Researcher: The target is a LAGLIDADG homing endonuclease domain-containing protein, possibly just one domain of it: MAYVAGYLDGEGCFVYINSPTIQVASVFPYTLKLFAESFGGKVKKRRPNDGIRKVYYDWRTFGDTSIDIINLTLPYLHEKKQQAELMLLMRKAKKGPERDGMGAQLVAMKKIEYD

The starting design is a 76-residue minibinder: DATEYDIRGVPVRARHSYDPARERLRFDLDLRIGDRTIPVTARVKMPPEYVTPANVALTQRWVVAHAVDRVLRRLQ

This is the structural model for those sequences.
Amino acid sequence: MAYVAGYLDGEGCFVYINSPTIQVASVFPYTLKLFAESFGGKVKKRRPNDGIRKVYYDWRTFGDTSIDIINLTLPYLHEKKQQAELMLLMRKAKKGPERDGMGAQLVAMKKIEYD
Amino acid sequence: DATEYDIRGVPVRARHSYDPARERLRFDLDLRIGDRTIPVTARVKMPPEYVTPANVALTQRWVVAHAVDRVLRRLQ
Repeated sequence: MAYVAGYLDGEGCFVYINSPTIQVASVFPYTLKLFAESFGGKVKKRRPNDGIRKVYYDWRTFGDTSIDIINLTLPYLHEKKQQAELMLLMRKAKKGPERDGMGAQLVAMKKIEYD
Repeated sequence: DATEYDIRGVPVRARHSYDPARERLRFDLDLRIGDRTIPVTARVKMPPEYVTPANVALTQRWVVAHAVDRVLRRLQ
């Protein structure tokens, strides 16, 4: 779990729109395919339409799969630990104004600008 | 106006302010580590419709926890 947590801290994205989502993008598919085999989710090949970026791979998990990964990695997370904790709280929160506020908190946590 | 925290044994005094032109919450934190007080300034984007006392307080707690973790990692 420590390796997965380190990878998520560096390359992972925690997103919550309708359900908890983990995303990892890489130009190298091997680790992403290993994560999909170990935890579930899907790896998709992405072809950017900007003519500049390389083809890349995108591993995504949704719902309870995302929550399971968060619970397993949480003790080892550092940079994104608070985002992962907020994802767990959002899963328990009723859809409505309270969860919308938590969504704003999650977006805020994605880029904390330190002096 | 300042709020006090204890995060992993690190006392923190936190103040916030809002810059509506940039849509940023600003946090001015004093972390007490050993006999030193380490000042930390952090900003996060927050659309004005979410700048309520309850949501700001929760955001501050998350940022304070993140700041403590960040400083402790850098000291190791």

Where is the site?

Modeller: It spans target helices bearing Q82, L86 and D100 to M109, plus loop residues H78, E79 and K111 to D115. The binder's fourth strand pairs with the backbone of that last stretch, while its helix lies against the target helices. All structures and binding outcomes here are computed, not measured. Each variant is compared with the baseline, the best design so far.

Researcher: Say we engineer N55K into the binder. Gain, loss, or no real change?

Modeller: A large predicted loss. N55, in the binder helix, touches target G101 and hydrogen-bonds to Q105. With lysine, the binder cannot be reliably placed. The longer, charged side chain may not fit there.

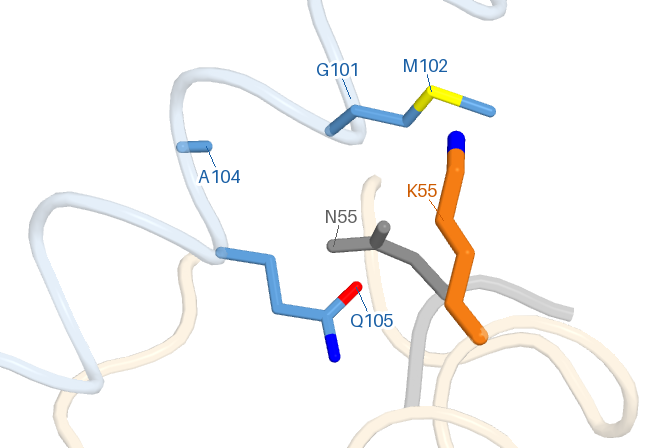
N55K near target G101 and Q105, with the old side chain gray, the new one orange and target residues blue. Only one of the repeated predictions is pictured each time, with dashes for its possible hydrogen bonds; some don't hold up in repeat predictions, and the text doesn't count them.

Researcher: Is H66A with A67V bad news for binding?

Modeller: Yes, predicted binding suffers badly, and no dependable complex emerges. In the baseline helix, H66 hydrogen-bonds to target E79 and Y114, and A67's backbone also bonds to Y114. Lost bonds or crowding could be responsible, but the swaps aren't separated.

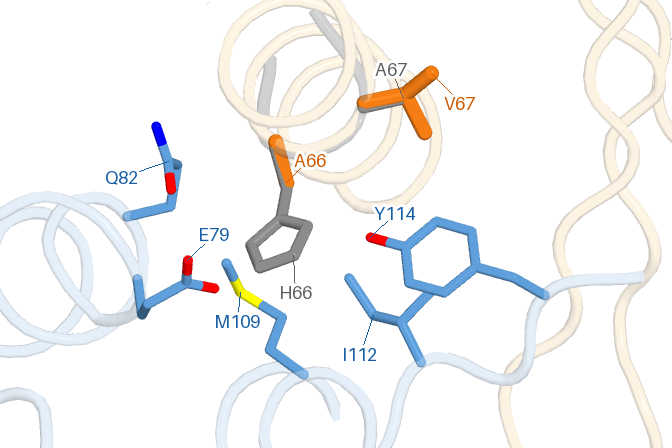
H66A and A67V beside target E79, Q82 and Y114.

Researcher: How should W62L rank against the baseline?

Modeller: Above it in predicted binding, so it becomes the baseline. This helix tryptophan touches target Q82, E85, L86, L89 and M109 and hydrogen-bonds to Q105. Leucine keeps only Q82, L86 and M109, while binder M46 and the N55 backbone gain contacts with Q105. A smaller hydrophobic residue may let its neighbours settle better.

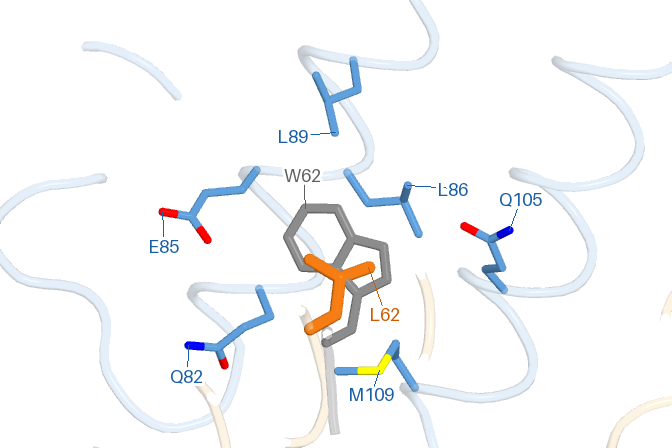
W62L among target Q82, L86, Q105 and M109.

Researcher: Does R8D with E49K make a stronger binder or a weaker one?

Modeller: A stronger one, as modelled, and both swaps are kept. Neither loop position has a steady target contact before or after. Binder D69 shifts its hydrogen bond from target Q82 to H78, but the contacts don't clearly explain the gain or credit either swap.

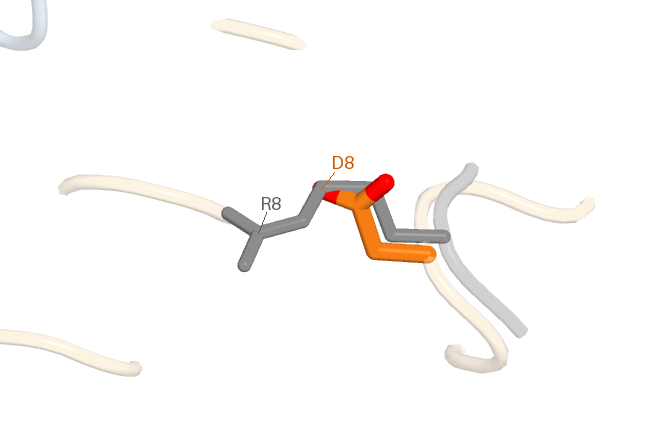
R8D on the binder, with no target residue close enough to draw.

Researcher: Does H66F improve binding?

Modeller: No, predicted binding declines sharply, and the binder's position becomes uncertain. Phenylalanine retains a ring but cannot make histidine's hydrogen bonds to target E79 and Y114, suggesting that a ring alone is insufficient.

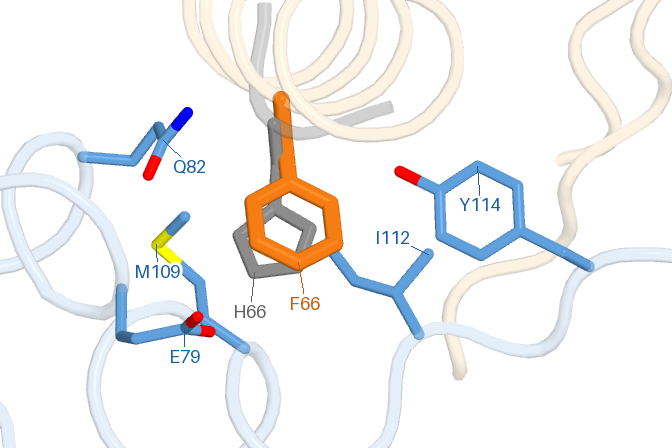
H66F beside target E79, Q82 and Y114.

Researcher: Does T41V make the binder less effective?

Modeller: No, it's predicted to be about equally effective, and the baseline stays. Either residue on this strand rests against target D115 and bonds to it backbone to backbone, so threonine's hydroxyl seems dispensable.

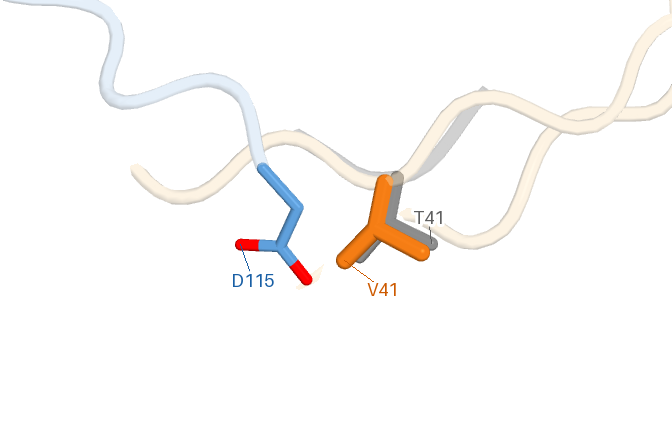
T41V next to target D115.

Researcher: Suppose we combine V40W and Y50R. Gain, loss, or neither?

Modeller: A large computed loss, with no trustworthy placement. Strand residue V40 normally meets target Y114, and loop residue Y50 lies over D100, G101 and A104. Tryptophan may be too bulky, or arginine may poorly replace the flat ring despite the nearby acid.

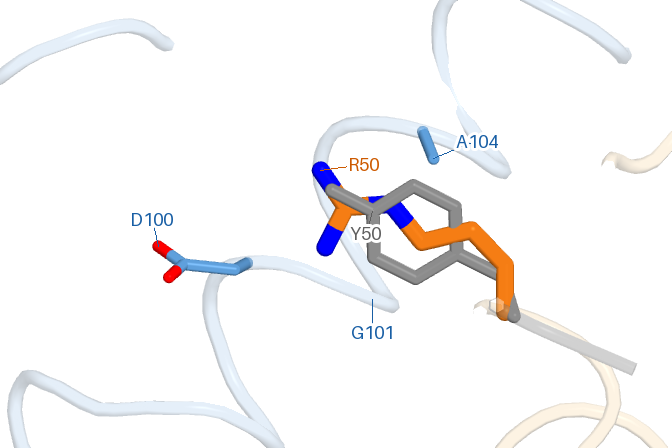
Y50R near target D100, G101 and A104.

Researcher: Is M46F bad news?

Modeller: No, the prediction is neutral, and methionine stays. This loop position trades target A104 for A108 while keeping Q105, and binder N55 loses its backbone bond to Q105. The surface seems to accept either hydrophobic residue.

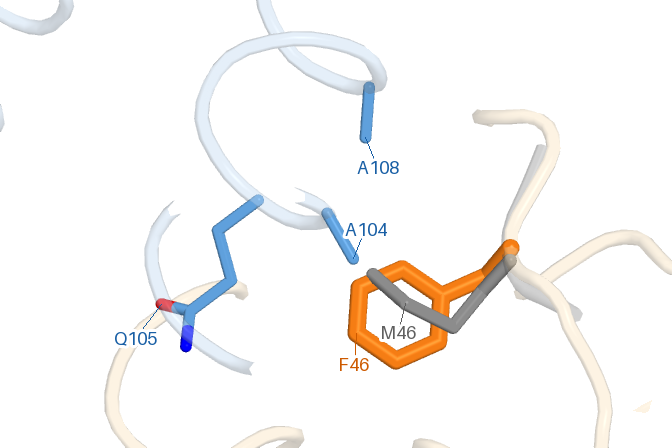
M46F beside target A104, Q105 and A108.

Researcher: Where does R43Q rank?

Modeller: Level with the baseline in predicted binding, so it isn't kept. The strand loses its salt bridge to target D115 but retains its backbone bond to E113, which may matter more.

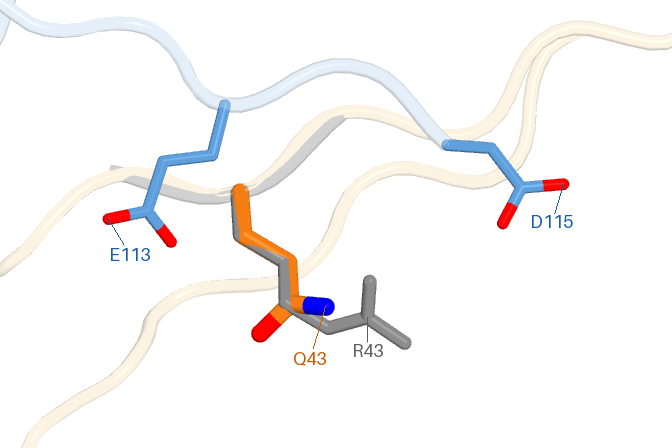
R43Q with target E113 and D115.

Researcher: Is the H66I variant stronger or weaker?

Modeller: Far weaker in the prediction, with no convincing bound arrangement. Isoleucine might seem suited to target M109 and I112, but it cannot supply the side-chain hydrogen bonds to E79 and Y114, a lack it shares with alanine and phenylalanine.

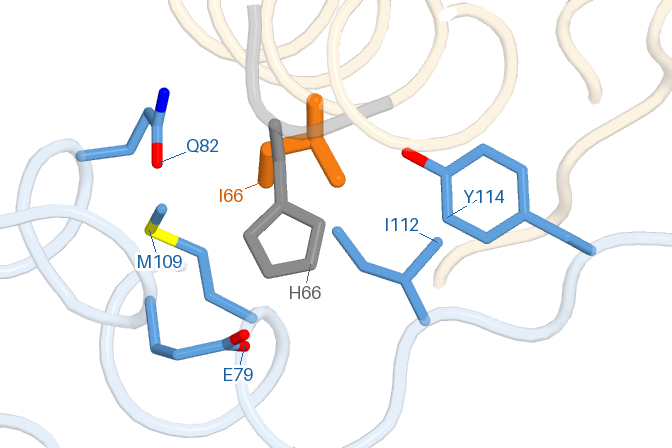
H66I among target E79, M109, I112 and Y114.

Researcher: Does binding improve with A65Y?

Modeller: No, it's expected to decline steeply. Both residues touch target Q82 from the binder helix, so the contacts don't explain it. Tyrosine may simply be too large.

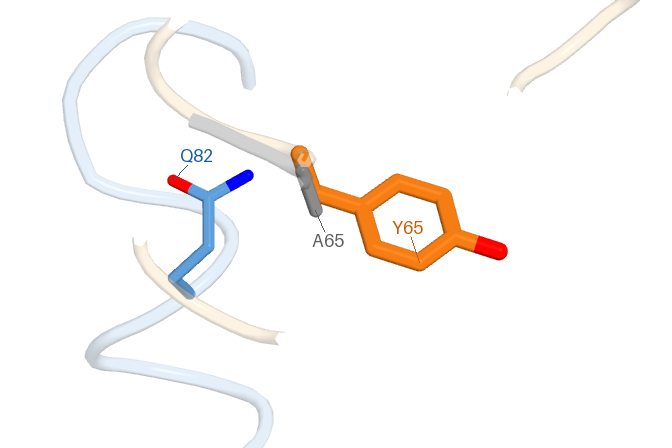
A65Y next to target Q82.

Researcher: Does L58Q render the binder less effective?

Modeller: No, more effective by prediction, and it joins the baseline. This helix leucine touches target L89 and Q105. Glutamine gives up L89 but hydrogen-bonds to Q105, plausibly a better match for that amide. Meanwhile, binder M46 and the N55 backbone release Q105, and N55 gains contact with G101.

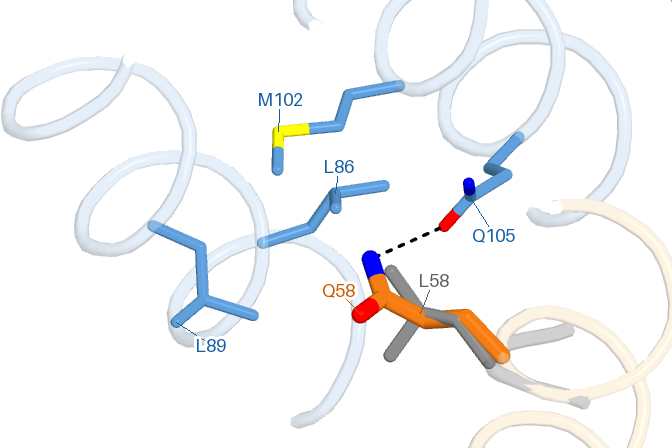
L58Q near target L89 and Q105.

Researcher: Say we introduce T41N. Any gain or loss?

Modeller: No real predicted change, so threonine stays. The backbone bond to target D115 persists, and binder R43 adds a salt bridge to E113 without evident benefit.

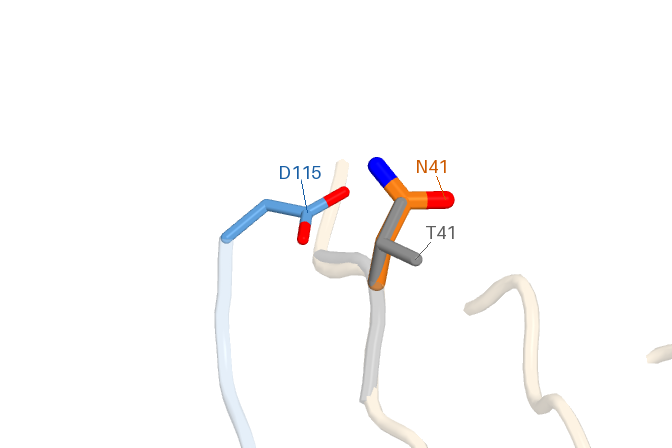
T41N beside target D115.

Researcher: Is V44A with A67P bad news?

Modeller: Yes, modelled binding suffers greatly, and the docking becomes unreliable. Strand residue V44 ordinarily nestles against target A108 and I112, while A67 meets Y114. Alanine may leave a gap and proline may distort the helix; either could be responsible.

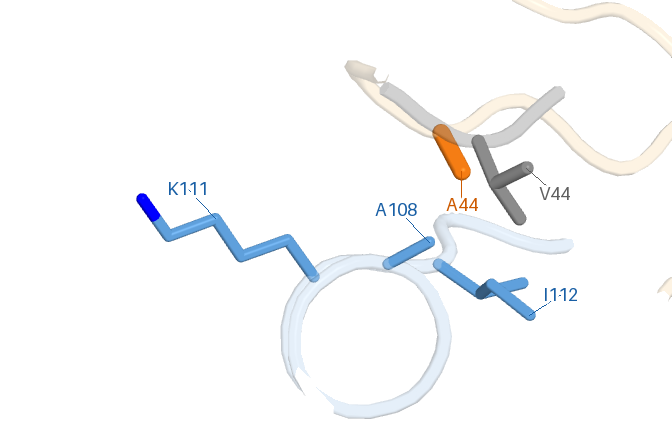
V44A near target A108, K111 and I112.

Researcher: How does A42S with K45Y rank?

Modeller: Level in predicted binding, and neither strand swap is kept. Serine touches target Y114 as alanine does. Lysine only grazes target A108, and tyrosine only brushes V107 and A108.

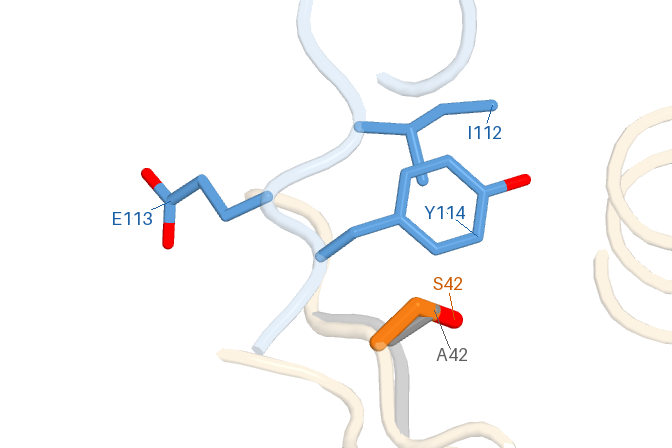
A42S beside target I112, E113 and Y114.

Researcher: Is R43H with L62T stronger or weaker?

Modeller: Much weaker, as computed. Histidine keeps the backbone bond to target E113 and replaces the D115 salt bridge with a hydrogen bond. Threonine keeps target Q82 and M109 but loses L86. Since R43Q is tolerated, I suspect that lost hydrophobic contact, though neither swap is isolated.

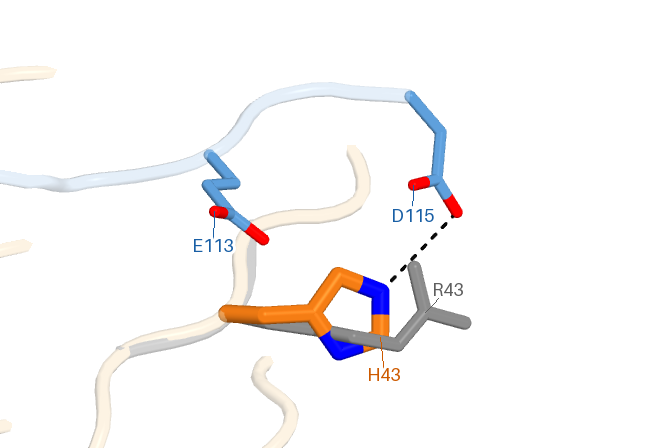
R43H with target E113 and D115.

Researcher: Does T41D improve on the baseline?

Modeller: No, predicted binding is on a par, and it isn't adopted. Aspartate puts a like charge near target D115, yet the backbone bond holds, and binder R43 gains a salt bridge to E113.

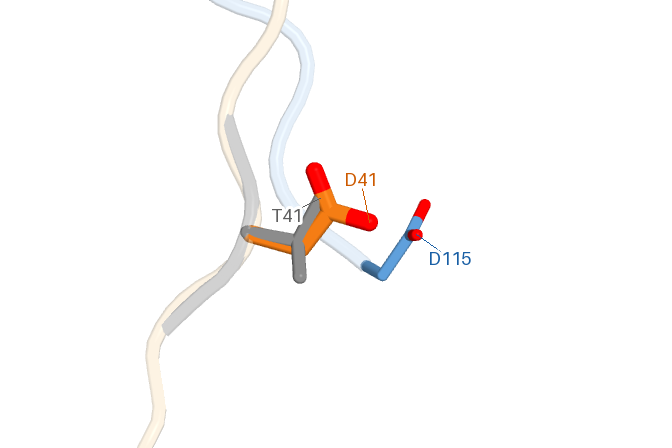
T41D next to target D115.

Researcher: Does N55D leave the binder less effective?

Modeller: No, about equally effective as modelled, and asparagine stays. Aspartate loses the hydrogen bond to target Q105 and only skims it and G101, while binder M46 regains Q105. That bond seems dispensable here, so lysine's problem may be length or positive charge.

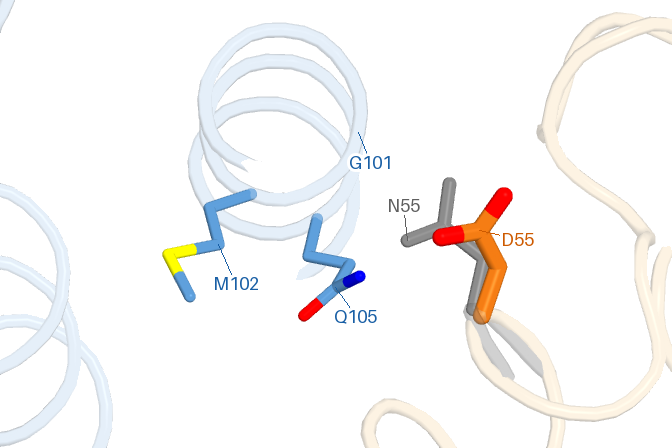
N55D near target G101, M102 and Q105.

Researcher: Which design is best overall?

Modeller: The one carrying R8D, E49K, L58Q and W62L, with a confident modelled interface and far better predicted binding than the start: DATEYDIDGVPVRARHSYDPARERLRFDLDLRIGDRTIPVTARVKMPPKYVTPANVAQTQRLVVAHAVDRVLRRLQ

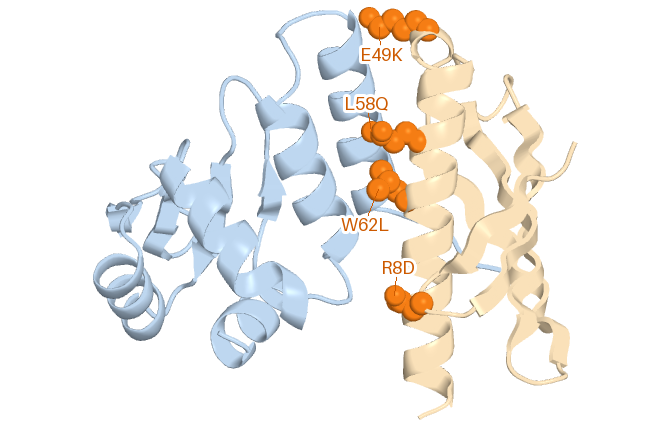
The final complex, with the target pale blue, the binder pale orange and side chains changed from the start as orange spheres.

Researcher: What does this target want from a binder?

Modeller: On the binder helix, the predictions favor histidine at 66 to bridge target E79 and Y114, leucine at 62 against L86 and M109, and glutamine at 58 to bond with Q105. They favor a small residue at 65, and perhaps at 67, which changes only in paired swaps.

Along the strand, they favor backbone pairing from binder 41 and 43 to target D115 and E113, with latitude in the side chains, especially at 41. Binder 46 accepts methionine or phenylalanine. Keeping binder V40, V44 and Y50 is prudent, and D8 with K49 helps, though that evidence also comes from pairs.

They argue against nonpolar replacements at 66, tyrosine at 65 and lysine at 55, and, less certainly, threonine at 62 or proline at 67.